# Mutating a minibinder against an allene oxide cyclase barrel-like protein

The target is an allene oxide cyclase barrel-like domain-containing protein from Rhodobacterales.

Target sequence: MIDVRLTAVLLAVSSPVFAETVQTERVSYGMASNFFDPLSNNLIAYKTETKYDEFEQGEDDRLKLAAMHCFGSFVIVRGITSGGGNCTLTDVNGDRVLQAWRIDHVTLGKGYGTWSFIGGTGAHEGITGRGYFLNEETARSGIVKITTTGTVTWPE

Starting binder sequence: SEAFKLLQALKEQGGMQYNPEAKDMVYVMMDLDVDIIDLESEVKADPDNEEAKEEIEELKEEMEEVKAEFAEKFPDLAKQVEQQ

Here is the predicted structure of the unmutated complex.
Amino acid sequence: MIDVRLTAVLLAVSSPVFAETVQTERVSYGMASNFFDPLSNNLIAYKTETKYDEFEQGEDDRLKLAAMHCFGSFVIVRGITSGGGNCTLTDVNGDRVLQAWRIDHVTLGKGYGTWSFIGGTGAHEGITGRGYFLNEETARSGIVKITTTGTVTWPE
Amino acid sequence: SEAFKLLQALKEQGGMQYNPEAKDMVYVMMDLDVDIIDLESEVKADPDNEEAKEEIEELKEEMEEVKAEFAEKFPDLAKQVEQQ
Repeated sequence: MIDVRLTAVLLAVSSPVFAETVQTERVSYGMASNFFDPLSNNLIAYKTETKYDEFEQGEDDRLKLAAMHCFGSFVIVRGITSGGGNCTLTDVNGDRVLQAWRIDHVTLGKGYGTWSFIGGTGAHEGITGRGYFLNEETARSGIVKITTTGTVTWPE
Repeated sequence: SEAFKLLQALKEQGGMQYNPEAKDMVYVMMDLDVDIIDLESEVKADPDNEEAKEEIEELKEEMEEVKAEFAEKFPDLAKQVEQQ
């Protein structure tokens, strides 16, 4: 009788934690609210708030969103829009990221800009990232689409 | 993304204020990037969508044309990005 216990083994291999940088692409849909205060035809202030709750993202993404709440303010001076704001990102586990964004150009229902991560909580402590976005009106009233691309880095 | 690197290079040189043609061409590249991303998502959801596949190839050709024109008009900026 041969007792070969190849019960294996083992190994809880804890992975070493390394800095990780990934290319990210995400499409998000949300409901936009704008509040305009036109001082004149050539001098307008407005604020915006968008709650994104539908995402096209990878199933295994390290930052997989359940919600993104964006807000900011703009001025339009002689037809030129400038401004920016922040987003709070909440992942599927409830960990969060703070993002800054700035508009660079607005034309024909499209907003072009840049974003960066300020910081994060939980799994996203020390997160950094930056890239660009394109925000577009959709055929559904009040629904906007934002496409976000760039790089994201987690320390350790 | 190459469009983001060009945008960063323009901002560092003050080009966004003084080089509106370069800025506009970078935004064309960003539009193409987004359109390609959207179509690739459609093909992923429906791998038999041959119209979307053809449109992706057309947009990629357009992207290469815009990149080539950018490099011809703004060779220093294009070279700067290649060296990163």

Every structure and binding outcome described here comes from computation rather than experiment.

1. The starting binder, our first reference, receives leucine in place of both Lys11 in helix 1 and Val34 in helix 2. It has no reliable placement on the target, so neither old residue has known contacts. In silico, the variant's affinity declines relative to the reference. Its placement is also uncertain, leaving no contacts to explain the result, and both mutations are dropped.

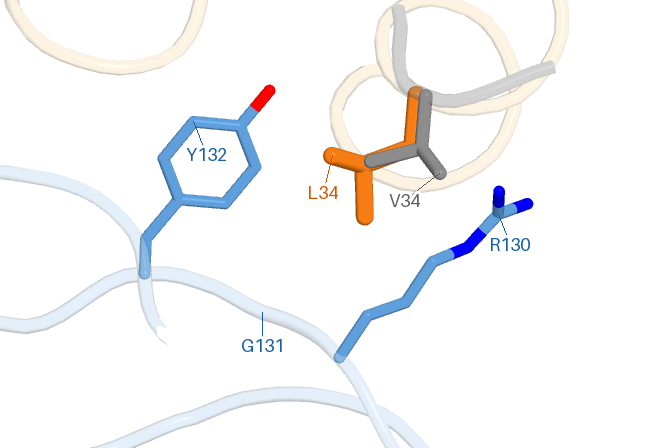
Leucine (orange) in place of binder Val34 (gray), with target Arg130, Gly131 and Tyr132 (blue) and the old binder laid onto the new pose. Dashes in these pictures mark polar contacts in a single prediction; a bond that most other predictions lack is treated as absent in the text.

2. Binder helix 2 takes threonine in place of Val34 and histidine in place of Ile37, neither with an assignable partner. The variant's predicted binding underperforms the reference, and it is set aside. No dependable pose emerges, so a cost from making two hydrophobic positions more polar is only a guess.

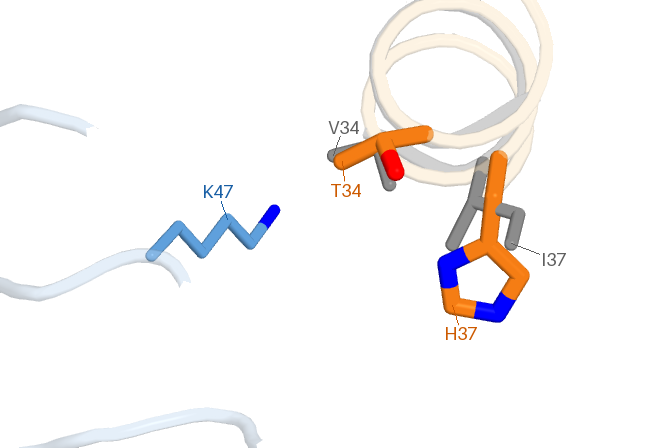
Threonine and histidine in place of binder Val34 and Ile37, with target Lys47 and the old binder laid onto the new pose.

3. This round puts leucine in place of both Asp33 and Val34 in binder helix 2, where the contacts are unknown. The change is predicted to hurt binding and is discarded. The docking stays too uncertain to say why. Leu34 has now appeared in two setbacks, but never alone.

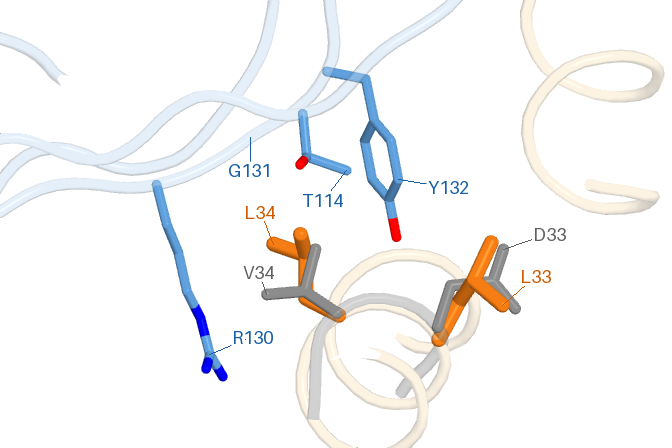
Leucines in place of binder Asp33 and Val34, with target Thr114, Arg130, Gly131 and Tyr132 and the old binder laid onto the new pose.

4. The binder gets isoleucine in place of Asp31, a helix 2 residue with no established partner. The computed binding outlook is likely negative, so aspartate stays. Trading a charge for a branched hydrocarbon yields no trustworthy pose from which to read a cause.

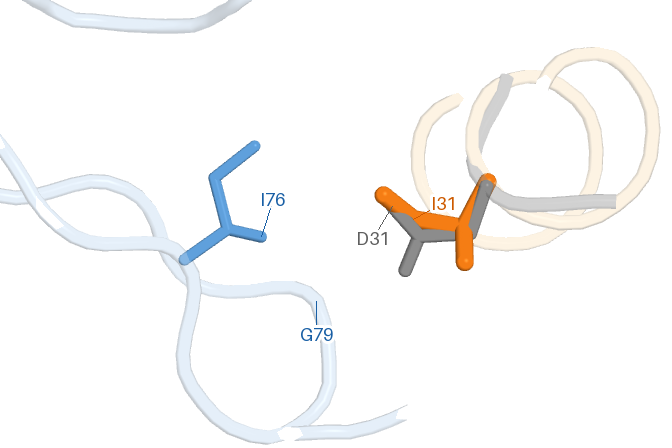
Isoleucine in place of binder Asp31, with target Ile76 and Gly79 and the old binder laid onto the new pose.

5. The binder is modified through arginine in place of Gln8 in helix 1 and leucine in place of Met30 in helix 2, both without defined contacts. Its predicted affinity falls, and neither mutation is kept. The binding mode remains unresolved and offers no explanation.

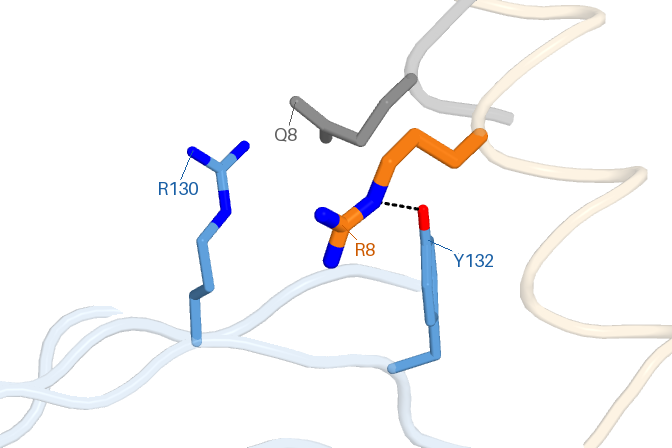
Arginine in place of binder Gln8, with target Arg130 and Tyr132.

6. Binder helix 2 receives asparagine in place of Ser41, whose partners are likewise unknown. In silico, affinity improves over the reference. The binder now has a credible pose, in which Asn41 hydrogen-bonds to Glu56 on a target strand. The amide reaches farther than serine's hydroxyl, which plausibly lets it donate to that carboxylate. This variant becomes the reference.

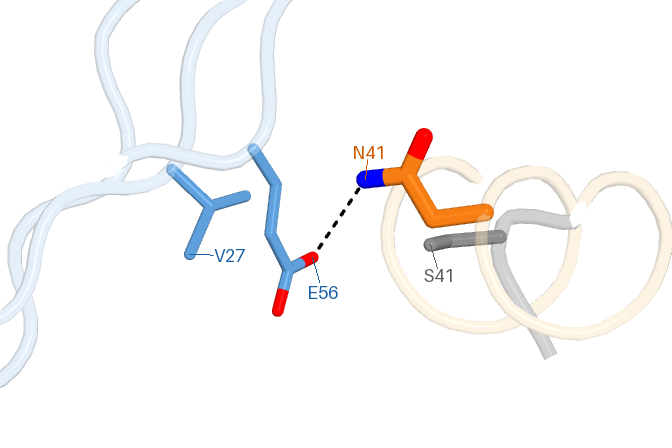
Asparagine in place of binder Ser41, with target Val27 and Glu56.

7. Next comes leucine in place of binder Ile37, which rests against target Glu25 and Thr147 from helix 2. Predicted binding underperforms the reference by a wide margin, and isoleucine is retained. The variant can no longer be placed reliably. Since the two side chains are isomers, the fit probably depends on shape, particularly isoleucine's branch close to the backbone.

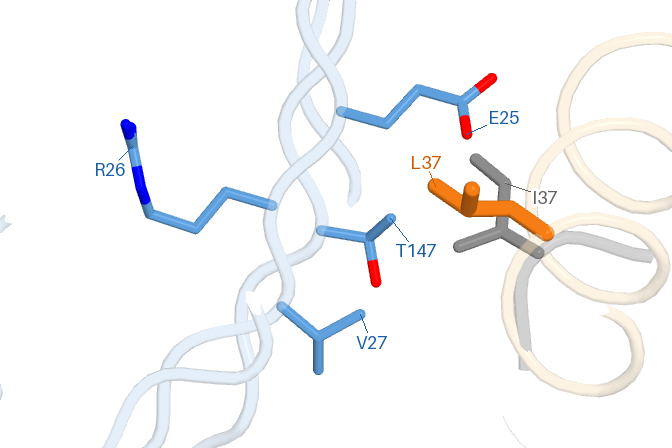
Leucine in place of binder Ile37, with target Glu25, Arg26, Val27 and Thr147 and the variant laid onto the earlier design's pose.

8. The binder takes glutamate in place of Gln8 in helix 1 and arginine in place of Lys23 in helix 2. Gln8 only grazes target Arg130, and Lys23 has no lasting contact. The change is predicted to help binding greatly. Glu8 forms a salt bridge with Arg130, while Arg23 finds no steady partner and binder Lys11 loses a hydrogen bond to target Thr114. The new charge pair is the likeliest cause, though neither mutation is tested alone. Both enter the reference.

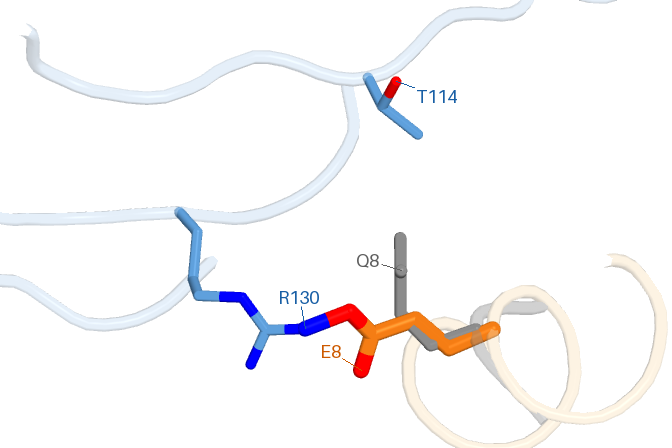
Glutamate in place of binder Gln8, with target Thr114 and Arg130.

9. This round tries glutamate in place of binder Asp31, which forms a salt bridge with target Lys110 and both hydrogen-bonds to and lies against target Tyr112. The modelled binding outlook is likely negative, and the reference stands. Glu31 makes all the same interactions, so the contacts do not explain the decline.

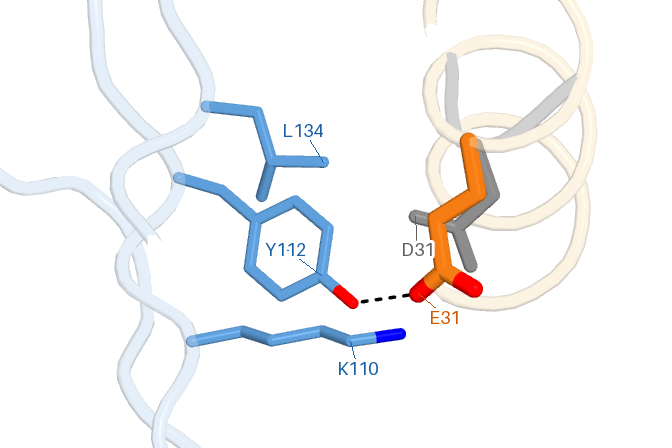
Glutamate in place of binder Asp31, with target Lys110, Tyr112 and Leu134.

10. Binder helix 2 is modified through glutamate in place of Asp38 and glutamine in place of Asn41. Asp38 pairs with target Lys145 and sits near the like charge of target Glu56, the hydrogen-bond partner of Asn41. Predicted affinity falls, so the shorter residues stay. Glu38 keeps the salt bridge, presses against Lys145 and hydrogen-bonds to target Thr147, but approaches another target acid, Glu136. Gln41 touches Glu56 without the hydrogen bond. That loss or the new repulsion may outweigh the added contacts.

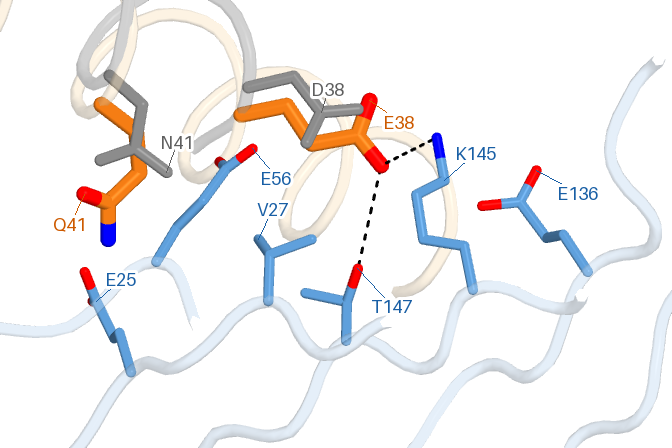
Glutamate and glutamine in place of binder Asp38 and Asn41, with target Glu25, Val27, Glu56, Glu136, Lys145 and Thr147.

11. The binder receives tryptophan in place of both Phe4 and Met30. From helix 1, Phe4 lies across target Arg130, Gly131 and Tyr132, while Met30 meets target Tyr112 and Tyr132 from helix 2. In silico, affinity declines sharply relative to the reference, and the pair is dropped. Both tryptophans keep the old partners, and Trp30 adds target Gly113. No lost contact accounts for the result, but the large rings may fit poorly against these strands.

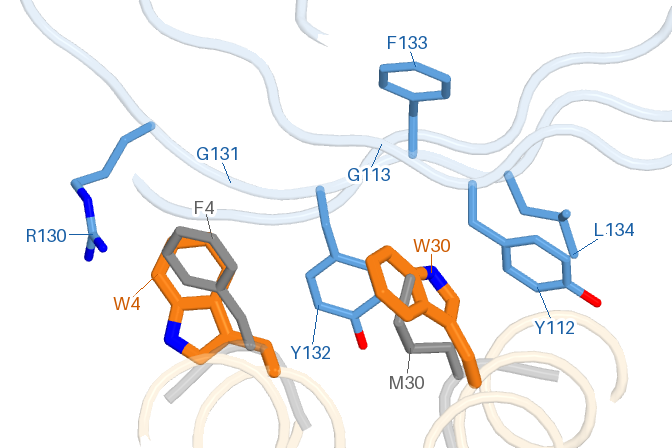
Tryptophans in place of binder Phe4 and Met30, with target Tyr112, Gly113 and Arg130 through Leu134.

12. Binder helix 2 takes phenylalanine in place of Ile37 and alanine in place of Asn41. Ile37 contacts target Glu25 and Thr147, and Asn41 hydrogen-bonds to target Glu56. The variant's computed binding falls far short of the reference, which is retained. No convincing pose remains. Alanine's side chain cannot donate a hydrogen bond, and an aromatic ring may not fit where isoleucine does, so either mutation could contribute.

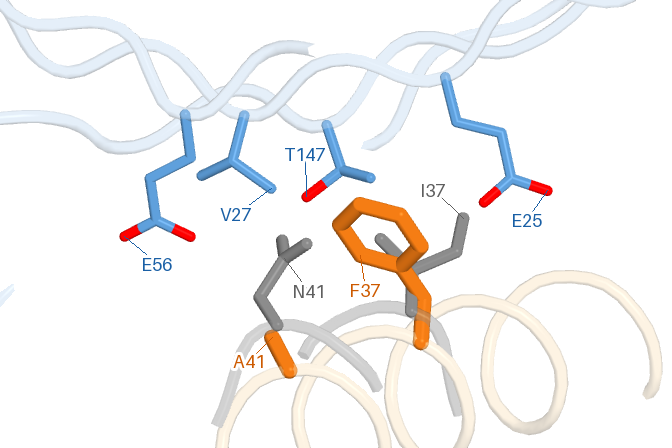
Phenylalanine and alanine in place of binder Ile37 and Asn41, with target Glu25, Val27, Glu56 and Thr147.

13. The binder gets glutamate in place of Gln13, a helix 1 residue with no persistent contact, and tryptophan in place of Met30, which leans on target Tyr112 and Tyr132. The change is predicted to hurt binding severely and is discarded. Glu13 stays unengaged, while Trp30 keeps both tyrosines and adds target Gly113 and Phe133. Two large losses now share Trp30, suggesting that it is too bulky despite touching more of the target, although it is never tested alone.

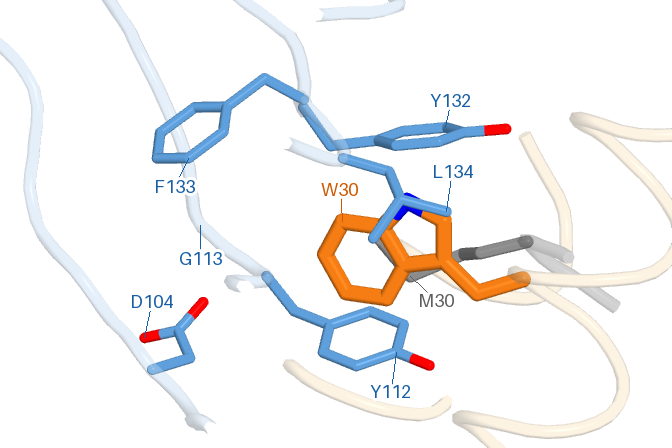
Tryptophan in place of binder Met30, with target Asp104, Tyr112, Gly113, Tyr132, Phe133 and Leu134.

14. This round combines arginine in place of binder Met16, a loop residue that brushes target Asp104, with alanine in place of binder Asn41, the hydrogen-bond donor to target Glu56. The predicted binding outlook is likely negative, and neither is kept. Arg16 has no stable partner and Ala41 scarcely reaches Glu56, making the missing hydrogen bond a plausible cause. A pose survives with Ala41 here, which hints that Phe37 drives its loss in round 12.

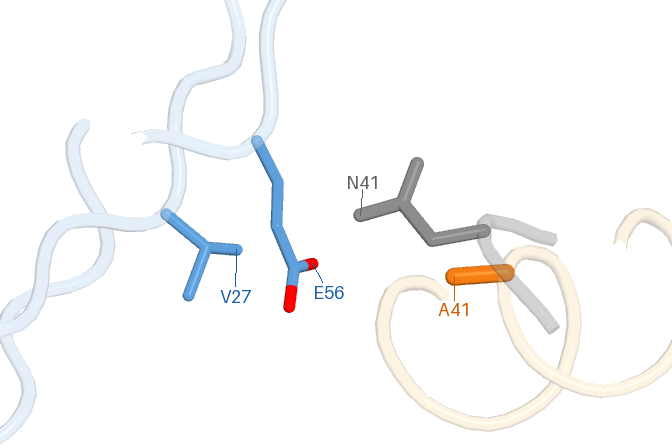
Alanine in place of binder Asn41, with target Val27 and Glu56.

15. The binder is modified through lysine in place of Glu40 in helix 2 and alanine in place of Val81 in helix 4. Glu40 sits near the like charge of target Glu25, while Val81 makes no regular contact. Predicted affinity rises, and both mutations join the reference. Lys40 only skims Glu25, Ala81 remains unengaged, and binder Asn41 now also nestles against target Glu56. Relief of repulsion is a reasonable explanation, though an indirect effect of Ala81 cannot be excluded.

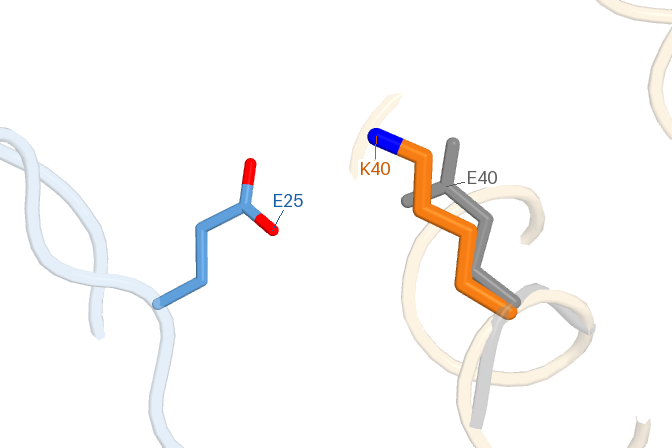
Lysine in place of binder Glu40, with target Glu25.

16. The updated binder receives glutamate in place of Asp31, which still pairs with target Lys110 and meets target Tyr112 through packing and a hydrogen bond. In silico, affinity is on par with the reference, and Asp31 stays. Glu31 keeps the salt bridge and hydrogen bond but loses the packing. The contacts do not explain why the mutation is tolerated here and costly in round 9.

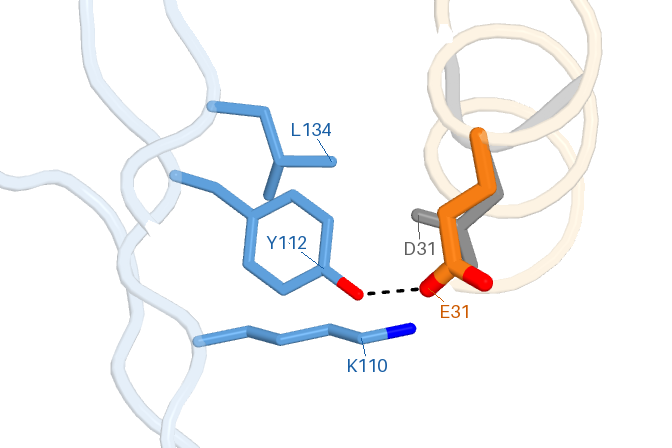
Glutamate in place of binder Asp31, beside target Lys110, Tyr112 and Leu134.

The best design overall is the variant from round 15, which carries Glu8, Arg23, Lys40, Asn41 and Ala81. It has a confidently modelled interface and is predicted to bind far better than the starting binder.

Final binder sequence: SEAFKLLEALKEQGGMQYNPEARDMVYVMMDLDVDIIDLKNEVKADPDNEEAKEEIEELKEEMEEVKAEFAEKFPDLAKQAEQQ

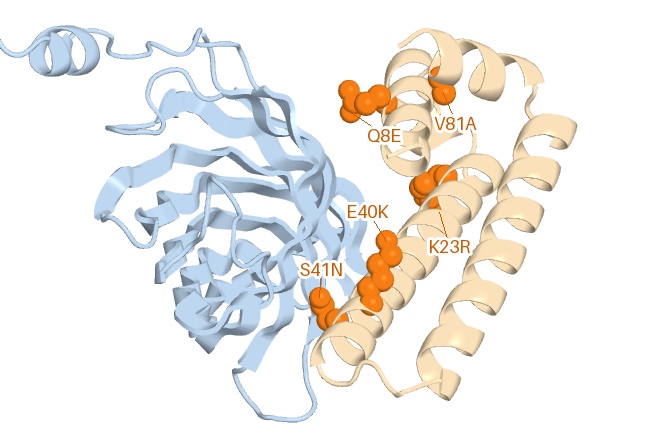
The whole final complex, with the target pale blue, the binder pale orange and the side chains that differ from the start as orange spheres.

Against this target, the predictions favor a binder that lays two helices across the strands, using hydrophobic side chains of well-matched size. Binder Phe4 covers target Arg130, Gly131 and Tyr132, and binder Tyr27 rests on target His105 and Tyr112. Farther along the binder, flexible Met30 meets target Tyr112 and Tyr132, compact Val34 meets target Leu134 and Thr147, and branched Ile37 meets target Glu25 and Thr147.

Around this packing, they favor complementary polar groups. The binder's acids Glu8, Asp31 and Asp38 pair with target Arg130, Lys110 and Lys145, respectively. Binder Lys11 pairs with target Asp104 and, in the final model, again hydrogen-bonds to target Thr114. Binder Asp31, Asp33 and Asn41 hydrogen-bond to target Tyr112, Tyr132 and Glu56, respectively.

The clearest thing to avoid is leucine at binder position 37, and lengthening Asp31 brings no predicted gain. With less certainty, because the mutations come in pairs, the predictions also favor avoiding tryptophan at 30, leucine or threonine at 34, rings at 37, an acid at 40, and any replacement of Asn41 that gives up its hydrogen bond.